Editing an antibody Fv against a nuclear transport factor 2 family protein

The binder covers a largely helical surface near the N-terminus of a nuclear transport factor 2 family protein from Undibacterium, together with neighbouring loops and strand residues. Charged side chains of both signs lie there among small nonpolar ones. All structures and changes in binding described here come from computational prediction, and none has been measured in the laboratory.

The target sequence is: MEHAEKVALIQRYLDEYQAFHLVGMLDCLHEQVHFQYIANGSVQVSTEGKDAFRQLAEGSAGLFSARQQTITDLREEGDVMHADIAFRGTLAQATPDGLQAGTEIQLQGRSEFRFQDGCILSVSEIIG

The starting Fv is: VH: EVQLVQSGAEVKKPGASVKVSCKASGYNVLKFYYHWVRQAPGQGLEWMGRIYLKSGFTNYAQKFQGRVTMTRDTSISTAYMELSRLRSDDTAVYYCAREAGVYWGQGTLVTVSS VL: QSVLTQPPSVSEAPRQRVTISCSGSSSNFGDLNIHWYQQLPGKAPKLLIYYNNYRSAGVSDRFSGSKSGTSASLAISGLQSEDEADYYCAALGNGRSPGVFGGGTKLTVL

Modelled complex:
């Protein structure tokens, strides 16, 4: 898979994410996709396969009325694409800990992408 | 070994329609956008639209809205661009390109003459 | 409608460096991913630079791309006669916005 097409695939995945287009996000993923969310060195969420990813993504989408992941830097090391990510989200509802609907959340993190058969095979989102 | 092979040159009269094909081969051909870009003689490149081959989802340039139709046949990995109500200033080479243009078709000359 | 503006022509001596600009409006240019293409007479365009600054496979490191503010640039160092061509910038988008090409720049090596 050419580097230019890896970059295009990542960008399409994020574009579909911002648009809340779950079917479009899933089309970017391998059937055996592995997803992890890692905070402060500890795996918080881990899913295997498209069905588990779909359920996670549906729940996560419900937290926001607007969301965006912007690539601020992108580099390939071996077979892994490393992206620095600026996240911005607007809460759709009040949280149990007192944040109001409409609150804007901003985070800096990074993501790691691996590819197989022209699809994203793994996504690791890393905060902290 | 991704290849985009376009249909041959066409000569049309004003008011007719033309349908250009772009057959894709290689890996994962259905899960990419294919752009249609044209170039009139002595002129620059002009973006016409794109199609996601798997779903058939399209975006068209405003200039061509109402005259262009982009379709596909997933069983033969082929994208199509149809331009209707042709006029002489539609004379151009029509290209297909995959994603950011890593792969381009060879171009299809469409001549519209009265 | 997005517009990408390029100078119609640039020229420079052999072995020198030339920069070709690509300008857009300030309101959304920072969100665009700019690609650069070389076109020789009678040929399909060839991708040189994609997503602002990545060089396509097989393209000499004499070619580089950058983007800042409302402008993107293609730089060509060590100019050679075979670099004479038309050069286009483009933003093709990825599903959300219309694509657009710049008007093109004819490079002459004097």
């Amino acid at each position: 898979m050419e580097h230019a097409e890896k970059v295009a695939l990542i960008q399409r995945y994020l574009d579909e994410y911002q648009a809340f287009h779950l079917v479009g996000m899933l089309d970017c993923l391998h059937e055996q996709v592995h997803f992890q969310y890692i905070a402060n060195g500890s795996v918080q969420v881990s899913t295997e396969g498209k069905d588990a990813f779909r359920q996670l993504a549906e729940g996560s989408a419900g937290l926001f009325s607007a969301r965006q992941q912007t690539i601020t830097d992108l580099r390939e090391e071996g077979d892994v694409m490393h992206a620095d990510i600026a996240f911005r989200g607007t809460l759709a509802q009040a949280t149990p800990d007192g944040l109001q609907a409409g609150t804007e959340i901003q985070l800096q993190g990074r993501s790691e992408f691996r590819f197989q058969d022209g699809c994203i095979l793994s996504v690791s989102e890393i905060i902290g | 070994e991704v290849q985009l092979v376009q249909s041959g040159a066409e000569v049309k009269k004003p008011g007719a329609s033309v349908k250009v094909s772009c057959k894709a081969s290689g890996y994962n051909v259905l899960k990419f956008y294919y752009h249609w870009v044209r170039q009139a003689p002595g002129q620059g490149l002009e973006w016409m639209g794109r199609i996601y081959l798997k779903s058939g989802f399209t975006n068209y340039a405003q200039k061509f809205q109402g005259r262009v139709t982009m379709t596909r046949d997933t069983s033969i990995s082929t994208a199509y661009m149809e331009l209707s109500r042709l006029r002489s200033d539609d004379t151009a080479v029509y290209y297909c390109a995959r994603e950011a243009g890593v792969y381009w078709g060879q171009g299809t000359l469409v001549t519209v003459s009265s | 409608q997005s517009v990408l503006t390029q100078p119609p022509s640039v020229s420079e001596a052999p072995r020198q460096r030339v920069t070709i600009s690509c300008s857009g409006s300030s309101s959304n240019f920072g969100d665009l991913n700019i690609h650069w293409y070389q076109q020789l007479p009678g040929k399909a365009p060839k991708l040189l630079i994609y997503y602002n600054n990545y060089r396509s496979a097989g393209v000499s490191d004499r070619f580089s791309g950058s983007k800042s503010g409302t402008s993107a640039s293609l730089a060509i160092s060590g100019l050679q006669s075979e670099d004479e061509a038309d050069y286009y910038c483009a933003a093709l988008g990825n599903g959300r916005s219309p694509g657009v090409f710049g008007g093109g720049t004819k490079l002459t090596v004097l």

Numbering runs sequentially along each chain and follows no antibody scheme. Binder residues are marked HC (heavy chain) or LC (light chain), and unmarked residues belong to the target. Each round edits the running best, initially the starting Fv, and is compared with it.

The first round, LC Y54E/R96K, is predicted to be damaging. In CDR-L2, LC Y54 rests against H3 and hydrogen bonds to the backbone of L74, while LC R96 in CDR-L3 forms a salt bridge with D15. Glutamate lacks the ring and reach of tyrosine, and lysine keeps the charge of arginine without its flat, branched tip. The variant cannot be placed reliably on the target, so its contacts are unknown, and either edit could be responsible.

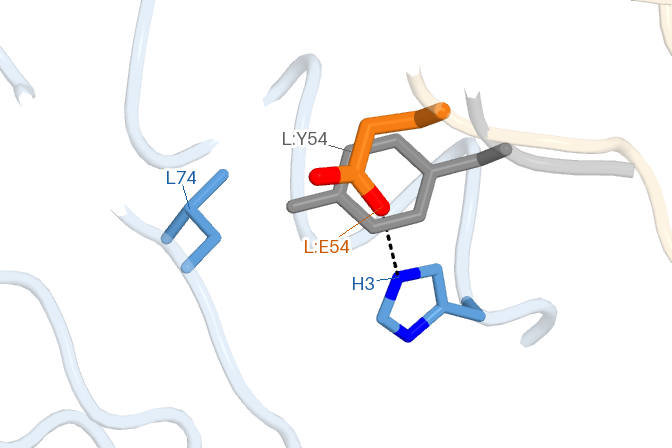
LC Y54E near H3 and L74, with the old side chain in gray, the new one in orange and target residues in blue. Throughout, dashed lines are the polar contacts of just the one model drawn; the description keeps to bonds found in a majority of the models.

HC N28G, in CDR-H1, is predicted to be tolerated, with little change either way. The asparagine lies against G118 and hydrogen bonds to its backbone. Glycine makes no consistent contact, and the neighbouring HC Y27 loses touch with M1. These interactions appear dispensable, perhaps because water readily replaces a hydrogen bond at the rim of an interface. With no gain, the edit is not kept.

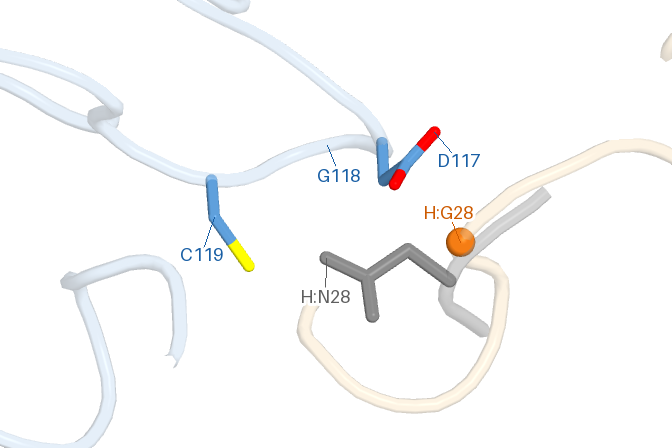
HC N28G beside D117, G118 and C119.

The next round makes the single edit LC R96G, and the predicted effect is damaging. Removing the side chain takes away both the salt bridge and the close packing with D15, and nothing replaces them. The arginine therefore seems useful in the starting Fv, although the extra flexibility that glycine gives CDR-L3 may also carry a cost.

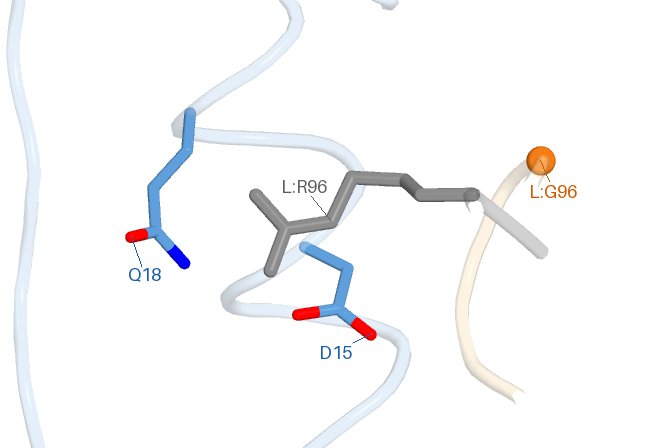
LC R96G with D15 and Q18.

For HC Y33Q, in CDR-H1, the prediction is damaging. Glutamine still lies against R12, as the tyrosine does, but the whole Fv shifts. HC Y52 gains a hydrogen bond to E16, HC F57 meets H21 and LC Y50 meets V7, while HC Y27 leaves M1 and HC N28 loses its bond to G118. An aromatic ring offers arginine a broad, electron-rich face, and a flexible amide probably holds it less well. The new contacts evidently do not compensate.

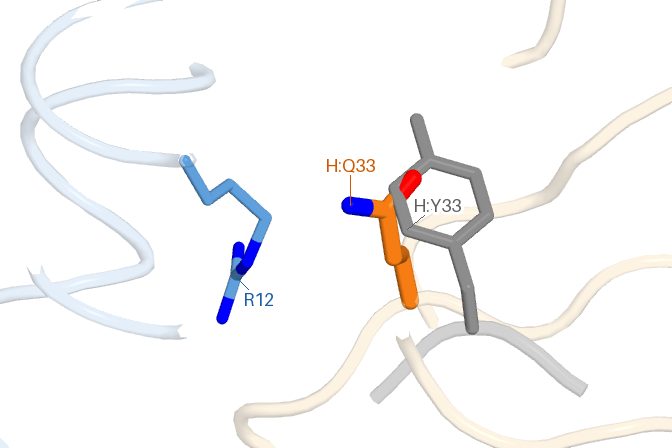
HC Y33Q next to R12.

Combining HC Y33D with LC N94W is predicted to be severely damaging. The variant has no dependable binding orientation. Aspartate might seem a natural partner for R12, but it is short, discards the ring and adds negative charge where HC E99 already pairs with that arginine. In CDR-L3, the bulky tryptophan replaces an asparagine that only grazes Q11 and D15. The loss agrees with a need for the ring at HC 33, though crowding by the tryptophan could contribute too.

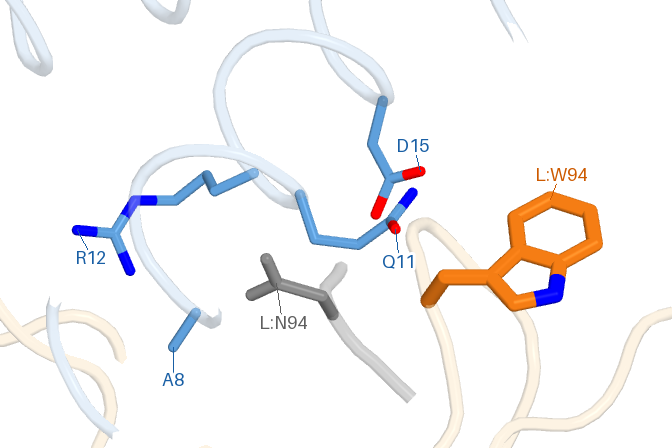
LC N94W, laid onto the earlier design's pose, with A8, Q11, R12 and D15.

HC Y52I/LC N94F is predicted to be damaging. HC Y52, in CDR-H2, has only marginal contact with R12 and D27. Isoleucine there has no lasting contact, and the nearby HC K54 loses its salt bridge to D27. The phenylalanine at LC 94 does settle against Q11, R12 and D15, yet the design as a whole fares worse. Covering polar groups with a ring that cannot replace their hydrogen bonds to water may be costly, but the two edits cannot be separated.

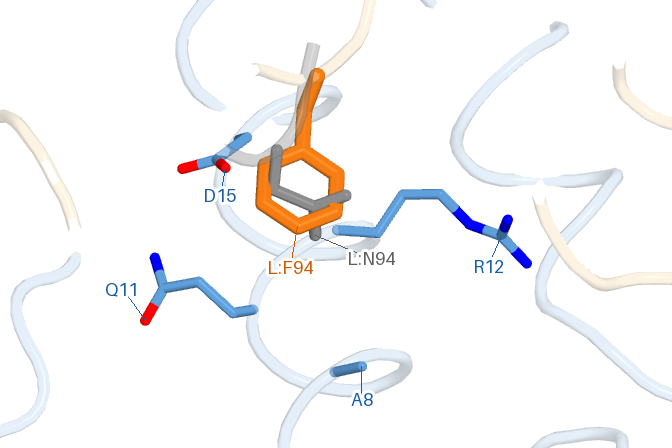
LC N94F among A8, Q11, R12 and D15.

The round that pairs HC Y52L with LC Y54P gives a damaging prediction. No reliable complex emerges. Leucine replaces a tyrosine that is only lightly engaged, whereas proline removes the side chain that meets H3 and L74 and also constrains the CDR-L2 backbone. This loss of orientation resembles that seen with LC Y54E, which casts suspicion on the light-chain edit, although neither replacement is tested alone.

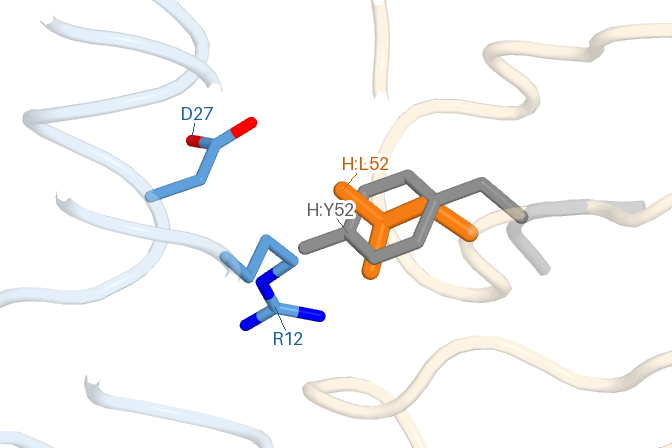
HC Y52L near R12 and D27.

Taken together, HC Y27D/N28D and LC Y51M are predicted to be damaging. In CDR-H1, HC Y27 lies against M1 and G118 and hydrogen bonds to E5, and aspartate keeps none of this. HC D28 gives up the bond to G118 and sits against D117, bringing like charges together. In CDR-L2, methionine at LC 51 retains the contact with V7 but exchanges A8 for Q11. Placing acids beside an already acidic patch is a plausible cause, as is the loss of either tyrosine.

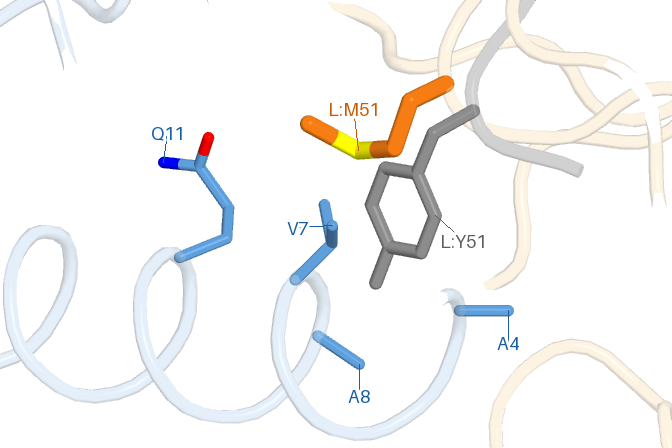
LC Y51M with A4, V7, A8 and Q11.

The following round introduces HC K31S and LC N94S/G95R, a combination predicted to be advantageous. HC K31, in CDR-H1, holds its positive charge close to K50. Serine removes that repulsion and preserves the main-chain hydrogen bond to R12, while giving up a bond to the backbone of D27. In CDR-L3, arginine at LC 95 reaches surface that glycine leaves uncovered, forming a salt bridge with E16 and a hydrogen bond with H21. LC S94 only brushes D15, and HC Y103 gains contact with E5. Better charge matching probably explains the gain, but no single edit can be credited. All three are carried into the running best.

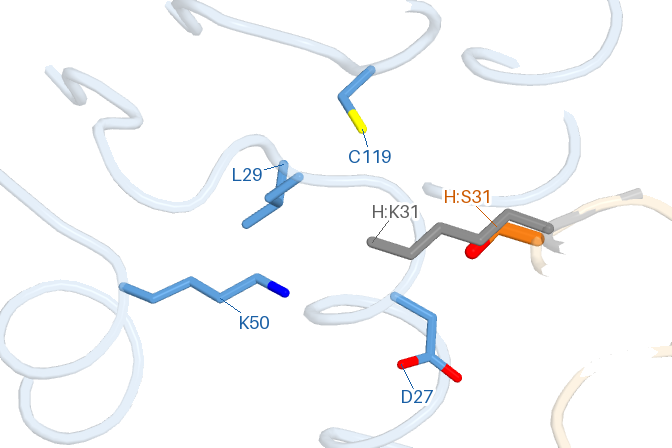
HC K31S with D27, L29, K50 and C119.

A severely damaging outcome is predicted for HC Y33N/LC Y50R. LC Y50, a framework residue just before CDR-L2, lies over H3 and A4 and hydrogen bonds to H3. Arginine puts a long, charged chain on this compact patch, while asparagine takes the ring away from R12. The Fv no longer finds a trustworthy position on the target. Disturbing aromatic supports in both chains at once may account for the size of the loss.

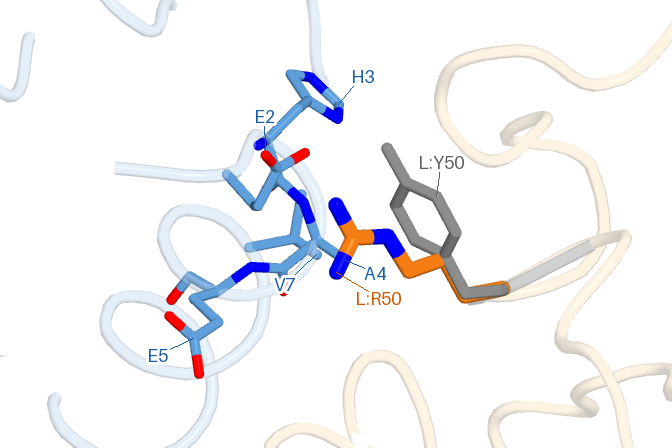
LC Y50R, laid onto the earlier design's pose, with E2, H3, A4, E5 and V7.

HC N28G/Y52L is predicted to be advantageous. Both edited positions lose contact: glycine gives up the hydrogen bond to G118, and leucine only skims R12 and D27, where the tyrosine in the running best rests on D27. The salt bridge from HC K54 to D27 also goes. In exchange, HC F32 gains contact with M1 and G118, and HC Y103 moves from E5 to E2. Smaller side chains may let the heavy chain settle differently, though the contacts do not clearly explain the gain. Both edits have appeared in earlier rounds without benefit, which suggests that their effect depends on the accompanying sequence. The pair joins the running best.

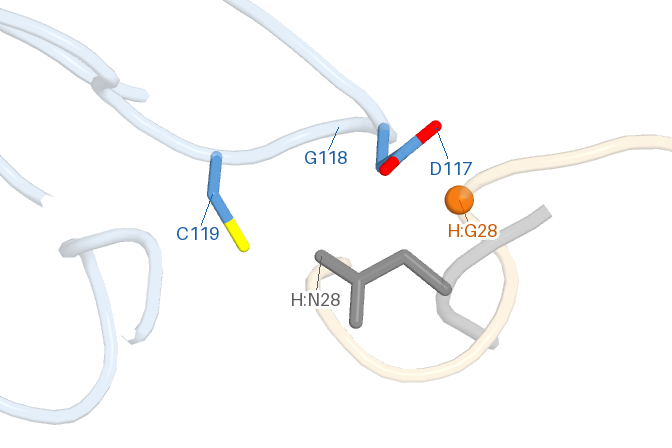
HC N28G with D117, G118 and C119.

On its own, HC A100G in CDR-H3 is predicted to be strongly advantageous. The alanine makes no persistent contact, and glycine only just reaches A4, E5 and A8. The larger changes are nearby, where HC E99 now lies against R12, HC Y103 regains E5 and LC Y50 extends its contact to V7. Removing a methyl group, or allowing a backbone conformation that alanine disfavors, probably lets the loop sit closer to the helix. This variant becomes the running best.

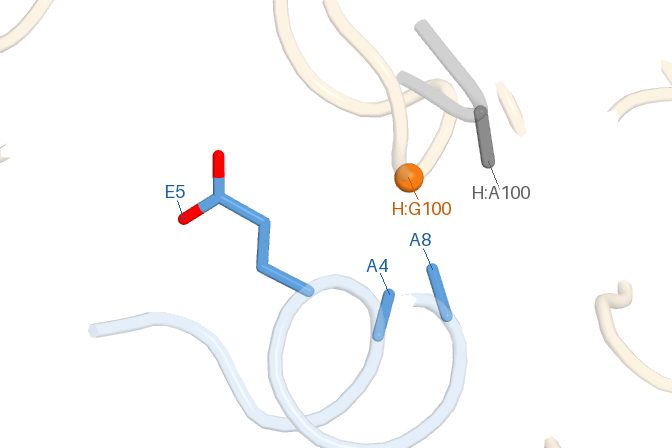
HC A100G facing A4, E5 and A8.

With HC L52F/V102P and LC Y50F, the predicted result is severely damaging. Phenylalanine at HC 52 rests on D27, as the leucine now does. Proline at HC 102, in CDR-H3, loses the valine's contact with E2. LC F50 still covers A4 and V7 but, lacking the hydroxyl, loses the hydrogen bond to H3 and no longer lies against it. HC F32 also leaves M1, and HC Y103 leaves E2. The grip on the target's N-terminus thus loosens at several points, plausibly through both the missing hydroxyl and a stiffened CDR-H3.

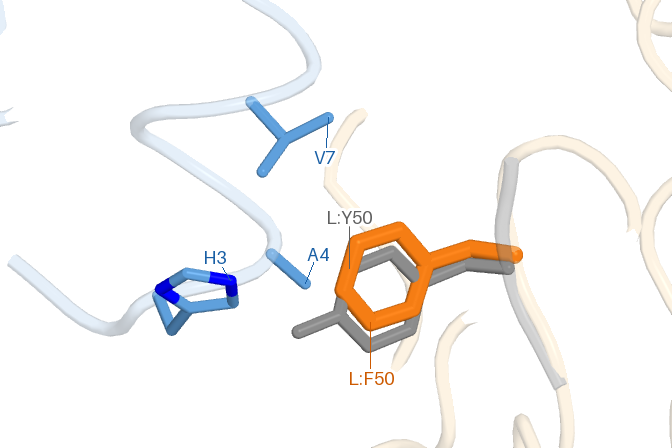
LC Y50F beside H3, A4 and V7.

The edits HC F32N/S55G and LC G93K are together predicted to be damaging. In CDR-H1, HC F32 spans M1, E5 and G118, whereas asparagine makes only a glancing contact with R12. HC Y27 picks up G118, apparently without making good the loss. HC S55 in CDR-H2 and LC G93 in CDR-L3 have faint contacts with D27 and D15, respectively, which their replacements do not sustain. The missing phenylalanine ring is the likeliest cause, though it is not isolated.

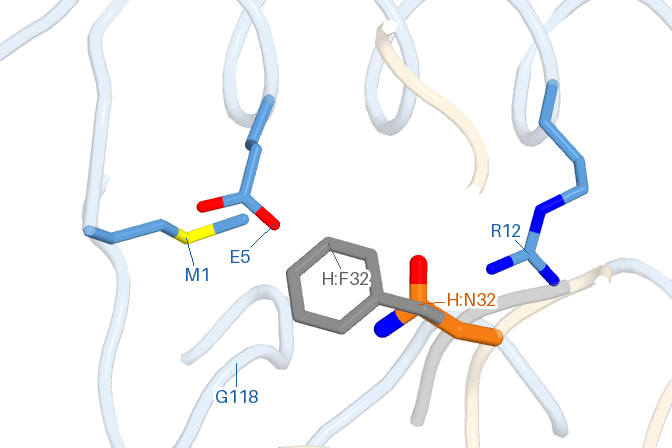
HC F32N with M1, E5, R12 and G118.

HC G28A/S31T is predicted to be tolerated, leaving the design about level with the running best. Alanine, like glycine, stays at the fringe of D117 and G118. Threonine keeps the main-chain bond to R12, hydrogen bonds to the backbone of G118 and touches C119. This edge seems to have room for slightly larger side chains, but the added contacts bring no clear benefit and the edits are not kept.

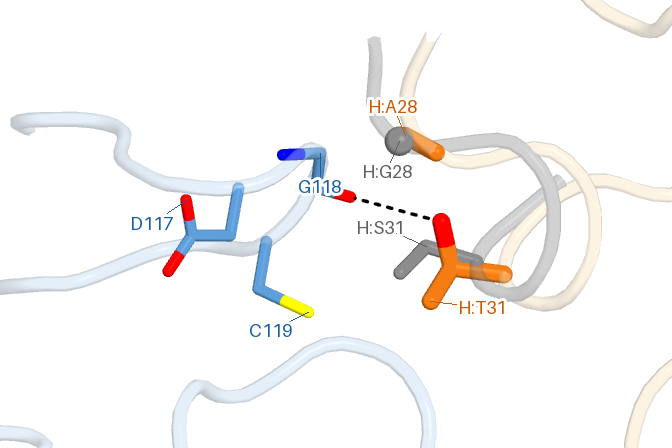
HC G28A/S31T near D117, G118 and C119.

The best design overall carries HC N28G/K31S/Y52L/A100G and LC N94S/G95R. It is predicted to be far better than the starting Fv, and its interface is modelled with confidence.

Its sequence is: VH: EVQLVQSGAEVKKPGASVKVSCKASGYGVLSFYYHWVRQAPGQGLEWMGRILLKSGFTNYAQKFQGRVTMTRDTSISTAYMELSRLRSDDTAVYYCAREGGVYWGQGTLVTVSS VL: QSVLTQPPSVSEAPRQRVTISCSGSSSNFGDLNIHWYQQLPGKAPKLLIYYNNYRSAGVSDRFSGSKSGTSASLAISGLQSEDEADYYCAALGSRRSPGVFGGGTKLTVL

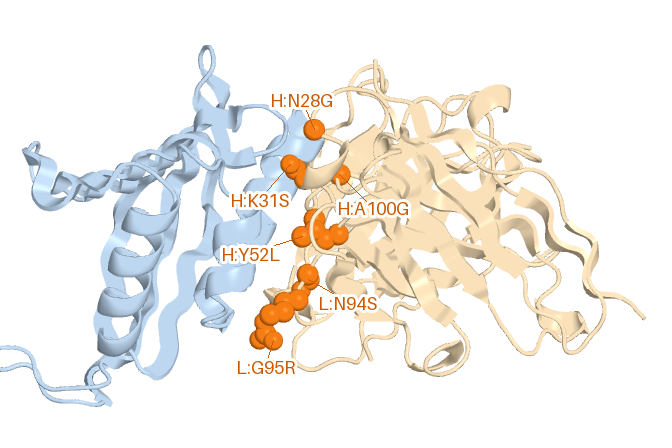
The whole final complex, with the target in pale blue, the binder in pale orange and side chains that differ from the start as orange spheres.

Against this target, the predictions favor aromatic side chains along the N-terminal helix and the residues beside it. HC Y27 and F32 cover M1 and E5, HC Y33 meets R12, and HC V102 and Y103 meet E2. LC Y50 covers H3, A4 and V7 and hydrogen bonds to H3, LC Y51 follows V7, A8 and Q11, and LC Y54 bonds to the backbone of L74. Only HC Y33 among these is tested by an edit made alone. HC R98 and E99, never edited, supply opposite charges for E5 and R12. Arginines at LC 95 and 96 suit E16 and D15 in earlier designs, but neither is among the main contacts of the final model, so their role there is less certain.

The predictions also favor small residues where the loops approach the target, most clearly glycine at HC 100, along with glycine or alanine at HC 28, serine or threonine at HC 31 and, in that setting, leucine at HC 52 beside D27. With the caution that most were tested in combination, the changes to avoid are replacing the interface aromatics with polar or charged residues, removing the LC Y50 hydroxyl, placing acids near E5 and D117, putting large rings at LC 94 and introducing proline at LC 54 or HC 102.